Researcher: The target is the enamine deaminase RidA from Actinomycetes: MGVELVRGVKLSDVAEYAYASAVRGVVFTAGACPLDEEGRTVAVGDYVGQARQVMANLEVALRAAGSSLDGVAKTTVYVRSSEQADLVAVWKVVRAAFGGHDAPSTLLGVAALGYDDQLVEVEAVAVRH

The starting design is a 63-residue minibinder: SLIIVETKNGKWEIEPDYYGDWRVVFHDKDKPYVTAIYIGFPTLEAAKQVAKEKDAKIDAANQ

Where do they meet?

Modeller: All the structures and outcomes here are model predictions, untested by experiment. The binder's fourth strand lies against the target helix bearing R52, A56, E59, V60 and R63. Binder Y18 and Y19 reach from a loop toward target L69, V93, A96 and A97, while binder R23 pairs with target E59. Target loops contribute G8, K10, E37 and E38. Each candidate edits the best binder so far, called the parent.

Researcher: Does Y to W at position 19 make this a weaker binder?

Modeller: Not weaker; it is predicted to be stronger. The tyrosine rests against target R52, V93 and A96. Tryptophan keeps R52 and V93, trades A96 for M55, and hydrogen-bonds to the V93 backbone. Its broader ring and NH donor seem to suit this largely nonpolar patch. This candidate becomes the parent.

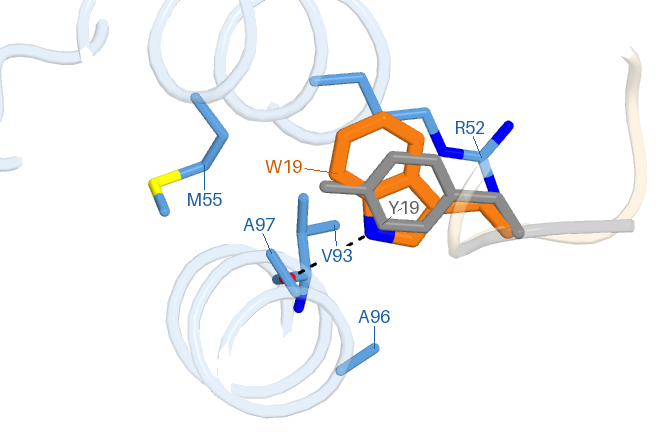
Y to W at position 19 near target R52, M55, V93, A96 and A97, with the old side chain gray, the new one orange and target residues blue. Each close-up shows one of several predicted models, with close polar atoms joined by dashes; only those that persist from model to model count as bonds in the text.

Researcher: Would K to N at 31, F to I at 41 and D to E at 59 together bind less well than the parent?

Modeller: No, the prediction is that they bind better. Loop position 31 gives up its hydrogen bond to the target G8 backbone, and binder positions 41 and 59 make no lasting contact before or after. Nearby, binder V34 shifts from target R63 to K10, binder T35 meets R63, and binder Y33 leaves target R7 and A64. These contacts don't explain the gain, and no single edit can claim it. All three carry forward.

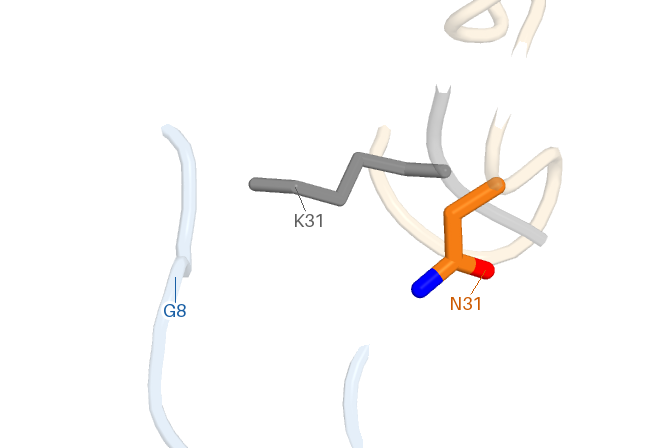
K to N at position 31, with target G8.

Researcher: Which direction does binding move with R to Q at 23?

Modeller: Sharply downward, as modelled. The arginine, on the third strand, forms a salt bridge with target E59 despite lying near the positive target R63. Neutral glutamine has no consistent contact, which suggests the bridge is worth much more than any repulsion costs.

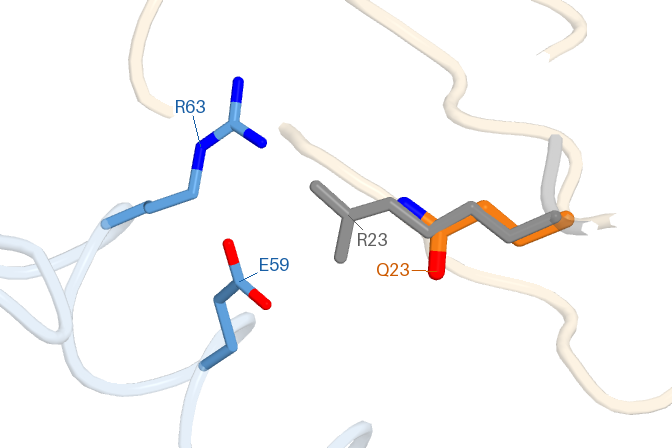
R to Q at position 23, with target E59 and R63.

Researcher: Evaluate W to F at 19: better binder, worse or equivalent?

Modeller: A much worse binder, by prediction. Phenylalanine still meets target R52 and V93 but loses M55 and the backbone hydrogen bond. Binder Y18 also lets go of target E59 and L69, and new salt bridges from binder D17 and D21 to target R52 don't compensate. An aromatic ring alone is apparently insufficient.

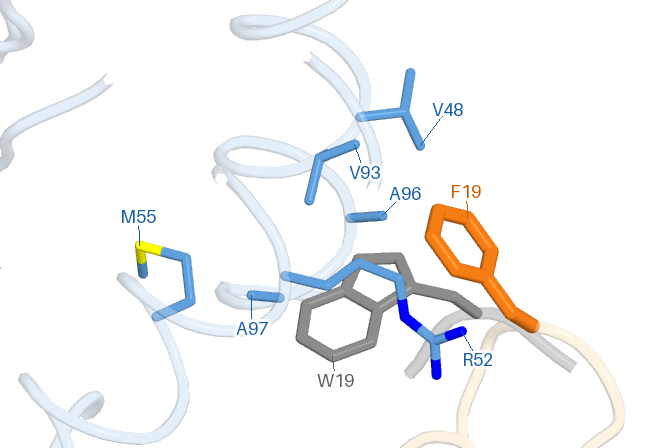
W to F at position 19, with target V48, R52, M55, V93, A96 and A97.

Researcher: Can you tell me whether A to G at 36 weakens binding?

Modeller: It is expected to strengthen it. The alanine, on the fourth strand, sits against target K10, whereas glycine only grazes K10 and V60. Binder Y33 gains a backbone-to-backbone hydrogen bond with target A64, and binder I37 reaches target R63, though binder V34 loosens from target K10 and binder K54 loses its salt bridge to target E37. Removing the methyl may let the strand settle against the helix. This is the new parent.

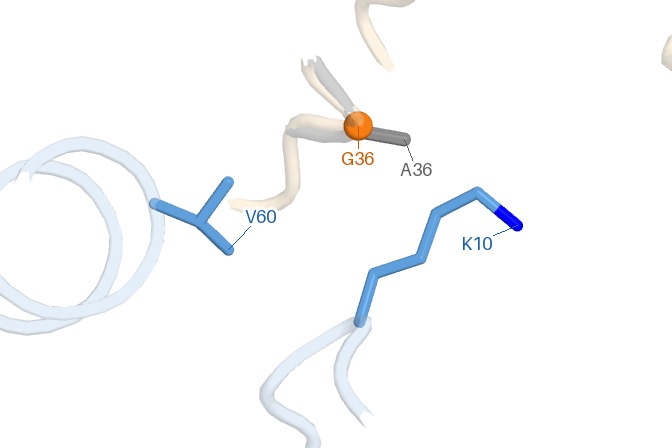
A to G at position 36, with target K10 and V60.

Researcher: Would R to K at 23, F to W at 26 and Y to F at 38 bind less well?

Modeller: Yes, far less well in the model. Lysine preserves the bridge to target E59, and tryptophan lies against target K10 as phenylalanine does. Position 38 loses its hydrogen bond to target E37 and most of its contact there. That is the visible loss, but the blame can't be divided among the edits.

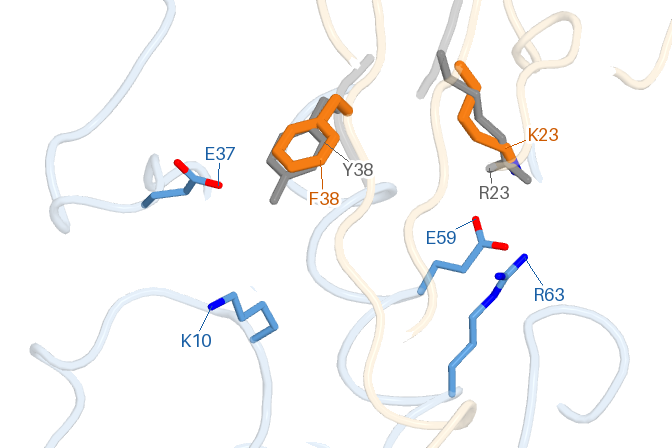
R to K at 23 and Y to F at 38, with target K10, E37, E59 and R63.

Researcher: Which way does binding go with R to S at 23, F to L at 26 and V to F at 34?

Modeller: Steeply downward, according to the prediction, and the binder can't be placed reliably. In the parent, R23 pairs with target E59, F26 meets target K10, and V34 brushes target G8 and K10. Serine can't form the salt bridge, a plausible cause, though the other edits may contribute.

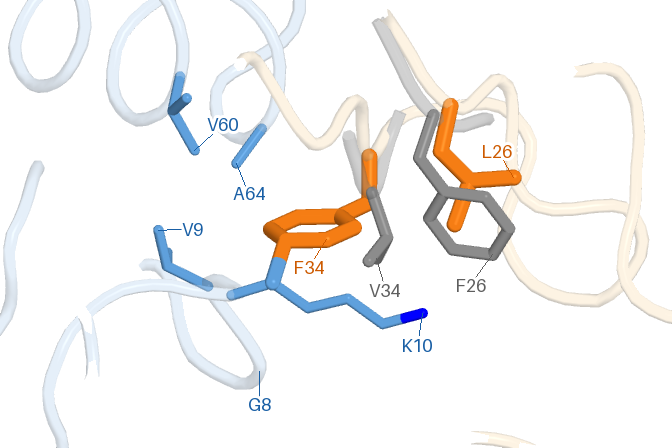
V to F at 34 and F to L at 26, with target G8, V9, K10, V60 and A64.

Researcher: Evaluate Y to V at 18, D to N at 21 and Y to I at 33.

Modeller: Predicted to be a far worse binder. Y18 hydrogen-bonds to target E59 and leans on target L69 and A97; the short valine meets only target A96. Position 21 skims target R52 either way. Isoleucine at 33 still touches target A64, but the backbone hydrogen bond goes. Both tyrosine replacements could matter, and this candidate doesn't separate them.

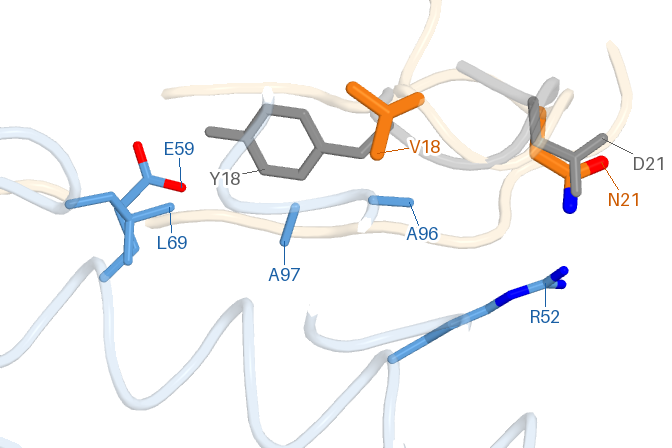
Y to V at 18 and D to N at 21, with target R52, E59, L69, A96 and A97.

Researcher: Does R to E at 23 give a weaker binder?

Modeller: Yes, a much weaker one is predicted, with no dependable binding arrangement. Glutamate would put a negative charge where arginine pairs with target E59. The nearby target R63 apparently offers no adequate substitute partner.

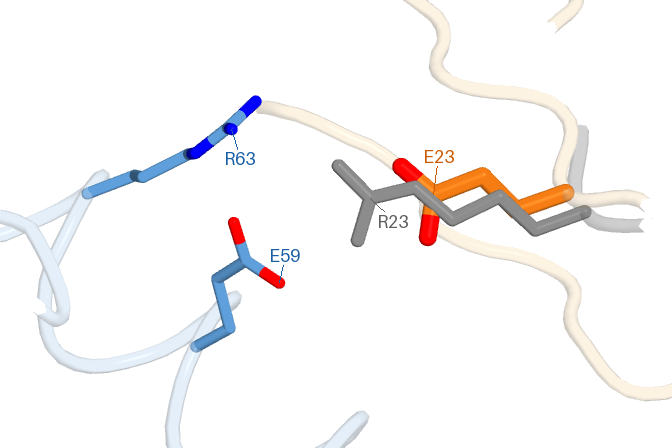
R to E at position 23, with target E59 and R63.

Researcher: Would R to H at 23, F to R at 26 and I to Y at 37 bind less well than the parent?

Modeller: Yes, the computed binding is far poorer, and the pose is too uncertain to read. Histidine is shorter than arginine and mostly neutral. Arginine at 26 would bring a positive charge to target K10, and tyrosine could crowd the spot where I37 fits against target E59, V60 and R63. Any of these might be responsible.

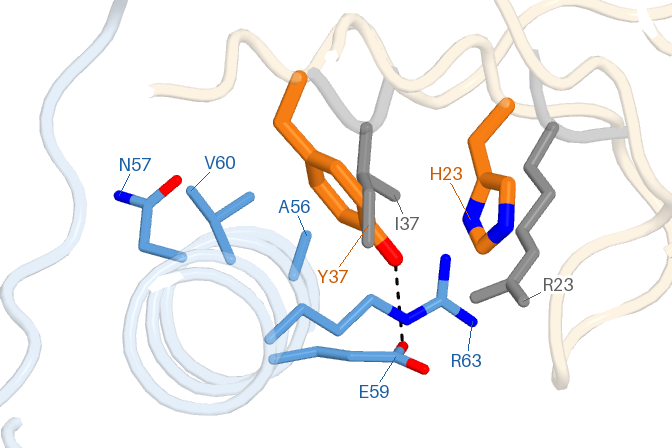
I to Y at 37 and R to H at 23, with target A56, N57, E59, V60 and R63.

Researcher: Which direction does binding move with F to L at 26 alone?

Modeller: Downward, in the prediction. Leucine still contacts target K10 from the third strand, but binder I37 loses target R63, even as binder K54 regains target E37. A flat ring may support the lysine's hydrocarbon stem better than a branched chain does.

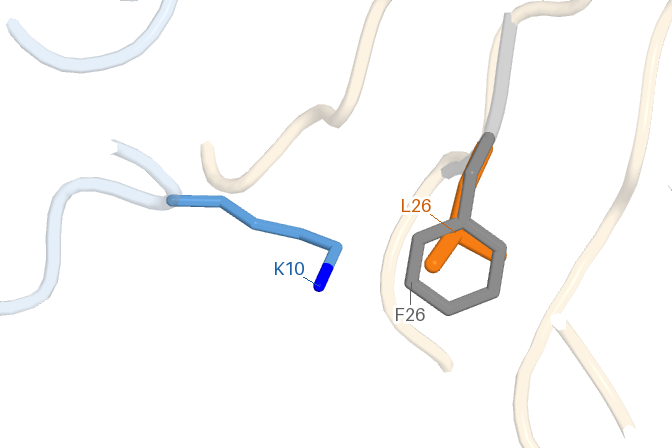
F to L at position 26, with target K10.

Researcher: Evaluate K to I at 57: better, worse or equivalent?

Modeller: About equivalent, as computed. The lysine, on the binder's helix, forms a salt bridge with target E38, and isoleucine makes no regular contact. That pair seems to add little, perhaps because water competes for it. The parent keeps K57.

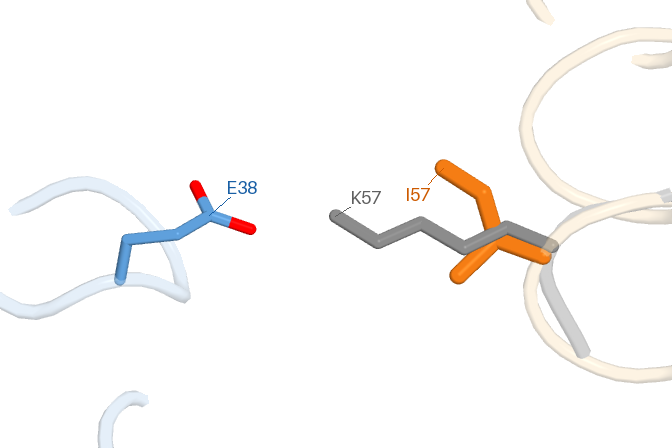
K to I at position 57, with target E38.

Researcher: I wonder whether T to Y at 35 weakens binding.

Modeller: Yes, the model predicts a weaker binder. Both residues touch target R63, but with tyrosine, binder Y33 loses its backbone bond to target A64 and binder I37 loses R63. Binder V34 and Y38 pick up target K10, to no net benefit. The bulky ring may push the strand out of its seat.

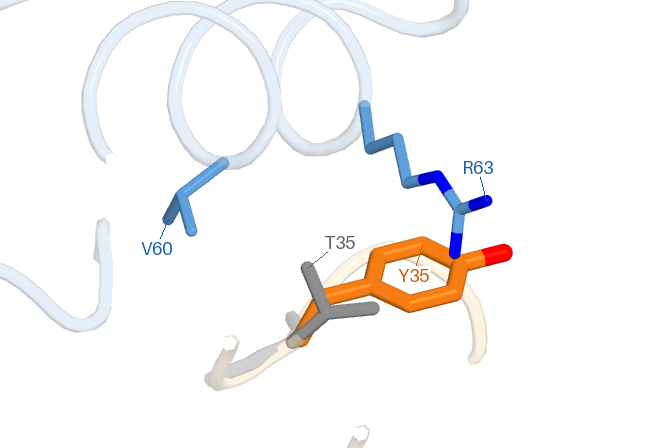
T to Y at position 35, with target V60 and R63.

Researcher: Would Y to F at 18, R to L at 23 and Y to W at 33 bind less well?

Modeller: Yes, much less well by prediction, and no trustworthy pose emerges. The edits remove both the hydroxyl and the positive charge that engage target E59, and enlarge the residue beside target A64. Leaving E59 without those partners is a reasonable suspect, but the effects aren't isolated.

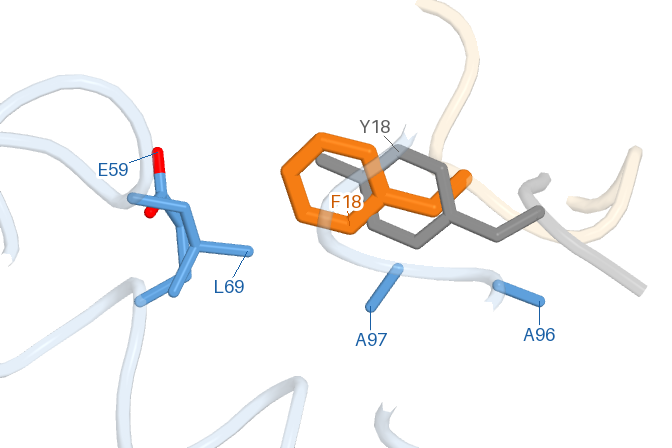
Y to F at position 18, with target E59, L69, A96 and A97.

Researcher: Where does binding go with only Y to F at 38?

Modeller: The predicted binding goes down. This fourth-strand ring stays against target E37 but has no hydroxyl to hydrogen-bond with it, and binder Y33 loses its backbone bond to target A64. The hydroxyl appears to count. The drop is smaller than when this edit accompanies those at 23 and 26, so they probably cost something too.

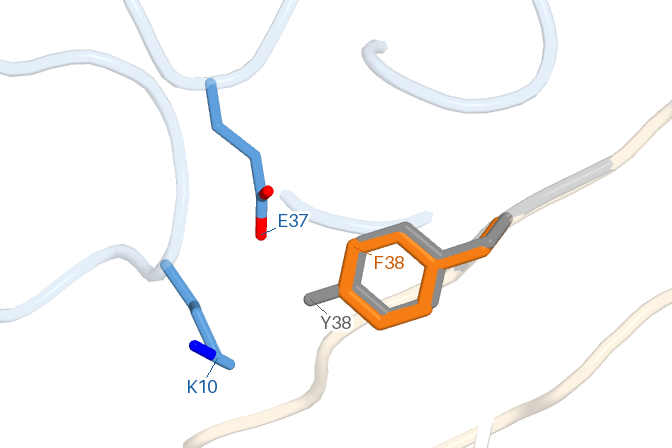
Y to F at position 38, with target K10 and E37.

Researcher: Evaluate Y to L at 33, I to Q at 39 and K to P at 54.

Modeller: A worse binder, as modelled. Leucine touches target A64 without the backbone bond. Glutamine keeps target A56 and swaps isoleucine's nonpolar contact with target R52 for a hydrogen bond to its backbone. Proline drops a faint contact with target E37 and may strain the binder's helix. Which edit costs most is unresolved.

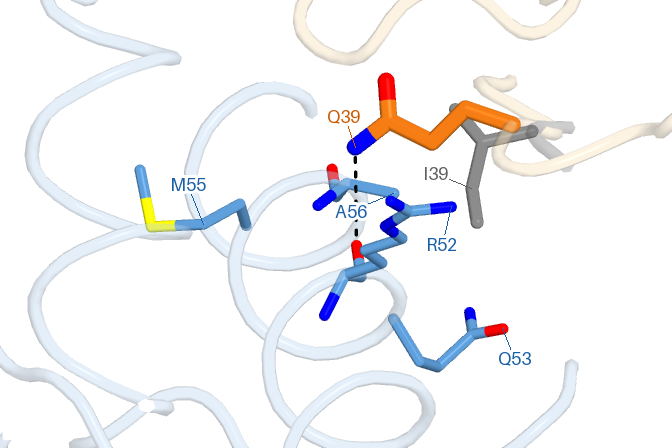
I to Q at position 39, with target R52, Q53, M55 and A56.

Researcher: Does T to R at 35 make the binder weaker?

Modeller: Yes, far weaker in the prediction. Threonine sits against target R63, while arginine turns to target K10 and hydrogen-bonds to the target G8 backbone. As with tyrosine here, binder Y33 loses its bond to target A64 and binder I37 loses R63. Bulk again looks unwelcome, and a positive charge near K10 and R63 may add to the penalty.

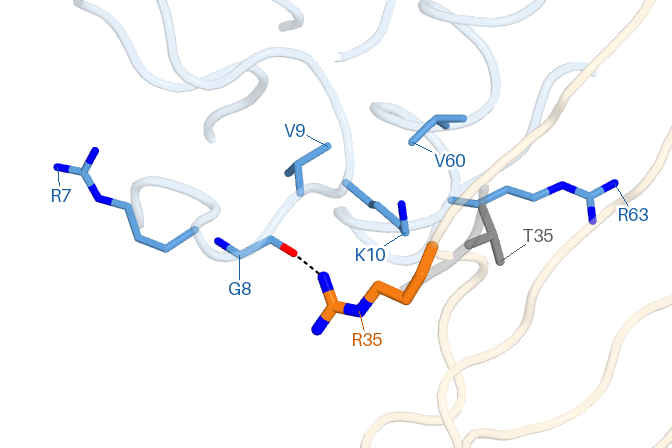
T to R at position 35, with target R7, G8, V9, K10, V60 and R63.

Researcher: Would Y to R at 38 bind less well than the parent?

Modeller: Yes, it is expected to bind less well. Although target E37 is acidic, arginine forms no stable contact with it, so the tyrosine's ring contact and hydrogen bond both disappear. Binder I37 also loses target R63, and binder K57 loses target E38. Together with the phenylalanine result, this suggests a well-placed hydroxyl matters more here than opposite charge.

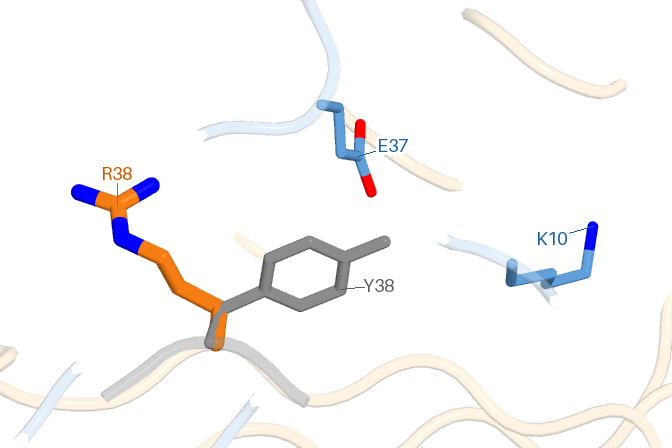
Y to R at position 38, with target K10 and E37.

Researcher: Which design is best overall?

Modeller: The one with W19, N31, G36, I41 and E59 in the binder. It is predicted to bind far better than the start, with a confidently modelled interface: SLIIVETKNGKWEIEPDYWGDWRVVFHDKDNPYVTGIYIGIPTLEAAKQVAKEKDAKIEAANQ

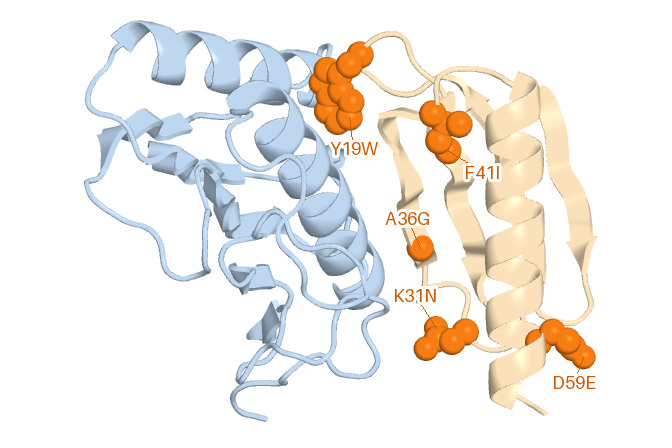
The final complex, with the target pale blue, the binder pale orange and side chains that differ from the start as orange spheres.

Researcher: What does this target want from a binder?

Modeller: The predictions favor tryptophan at 19, covering target R52, M55 and V93 and bonding to the V93 backbone, and arginine at 23, paired with target E59. Every candidate replacing that arginine fares far worse, though lysine appears only alongside other edits. They also favor compact threonine at 35, glycine at 36, phenylalanine at 26 against target K10, and tyrosine at 38 bonding to target E37.

Binder Y18, Y33, I37 and I39 supply further ring and nonpolar contacts along the target's helices, but their individual worth is less certain because they change only in combinations. The salt bridge from binder K57 looks dispensable. The predictions argue against a neutral or acidic residue at 23, a smaller ring at 19, leucine at 26, bulk at 35, and losing the hydroxyl at 38.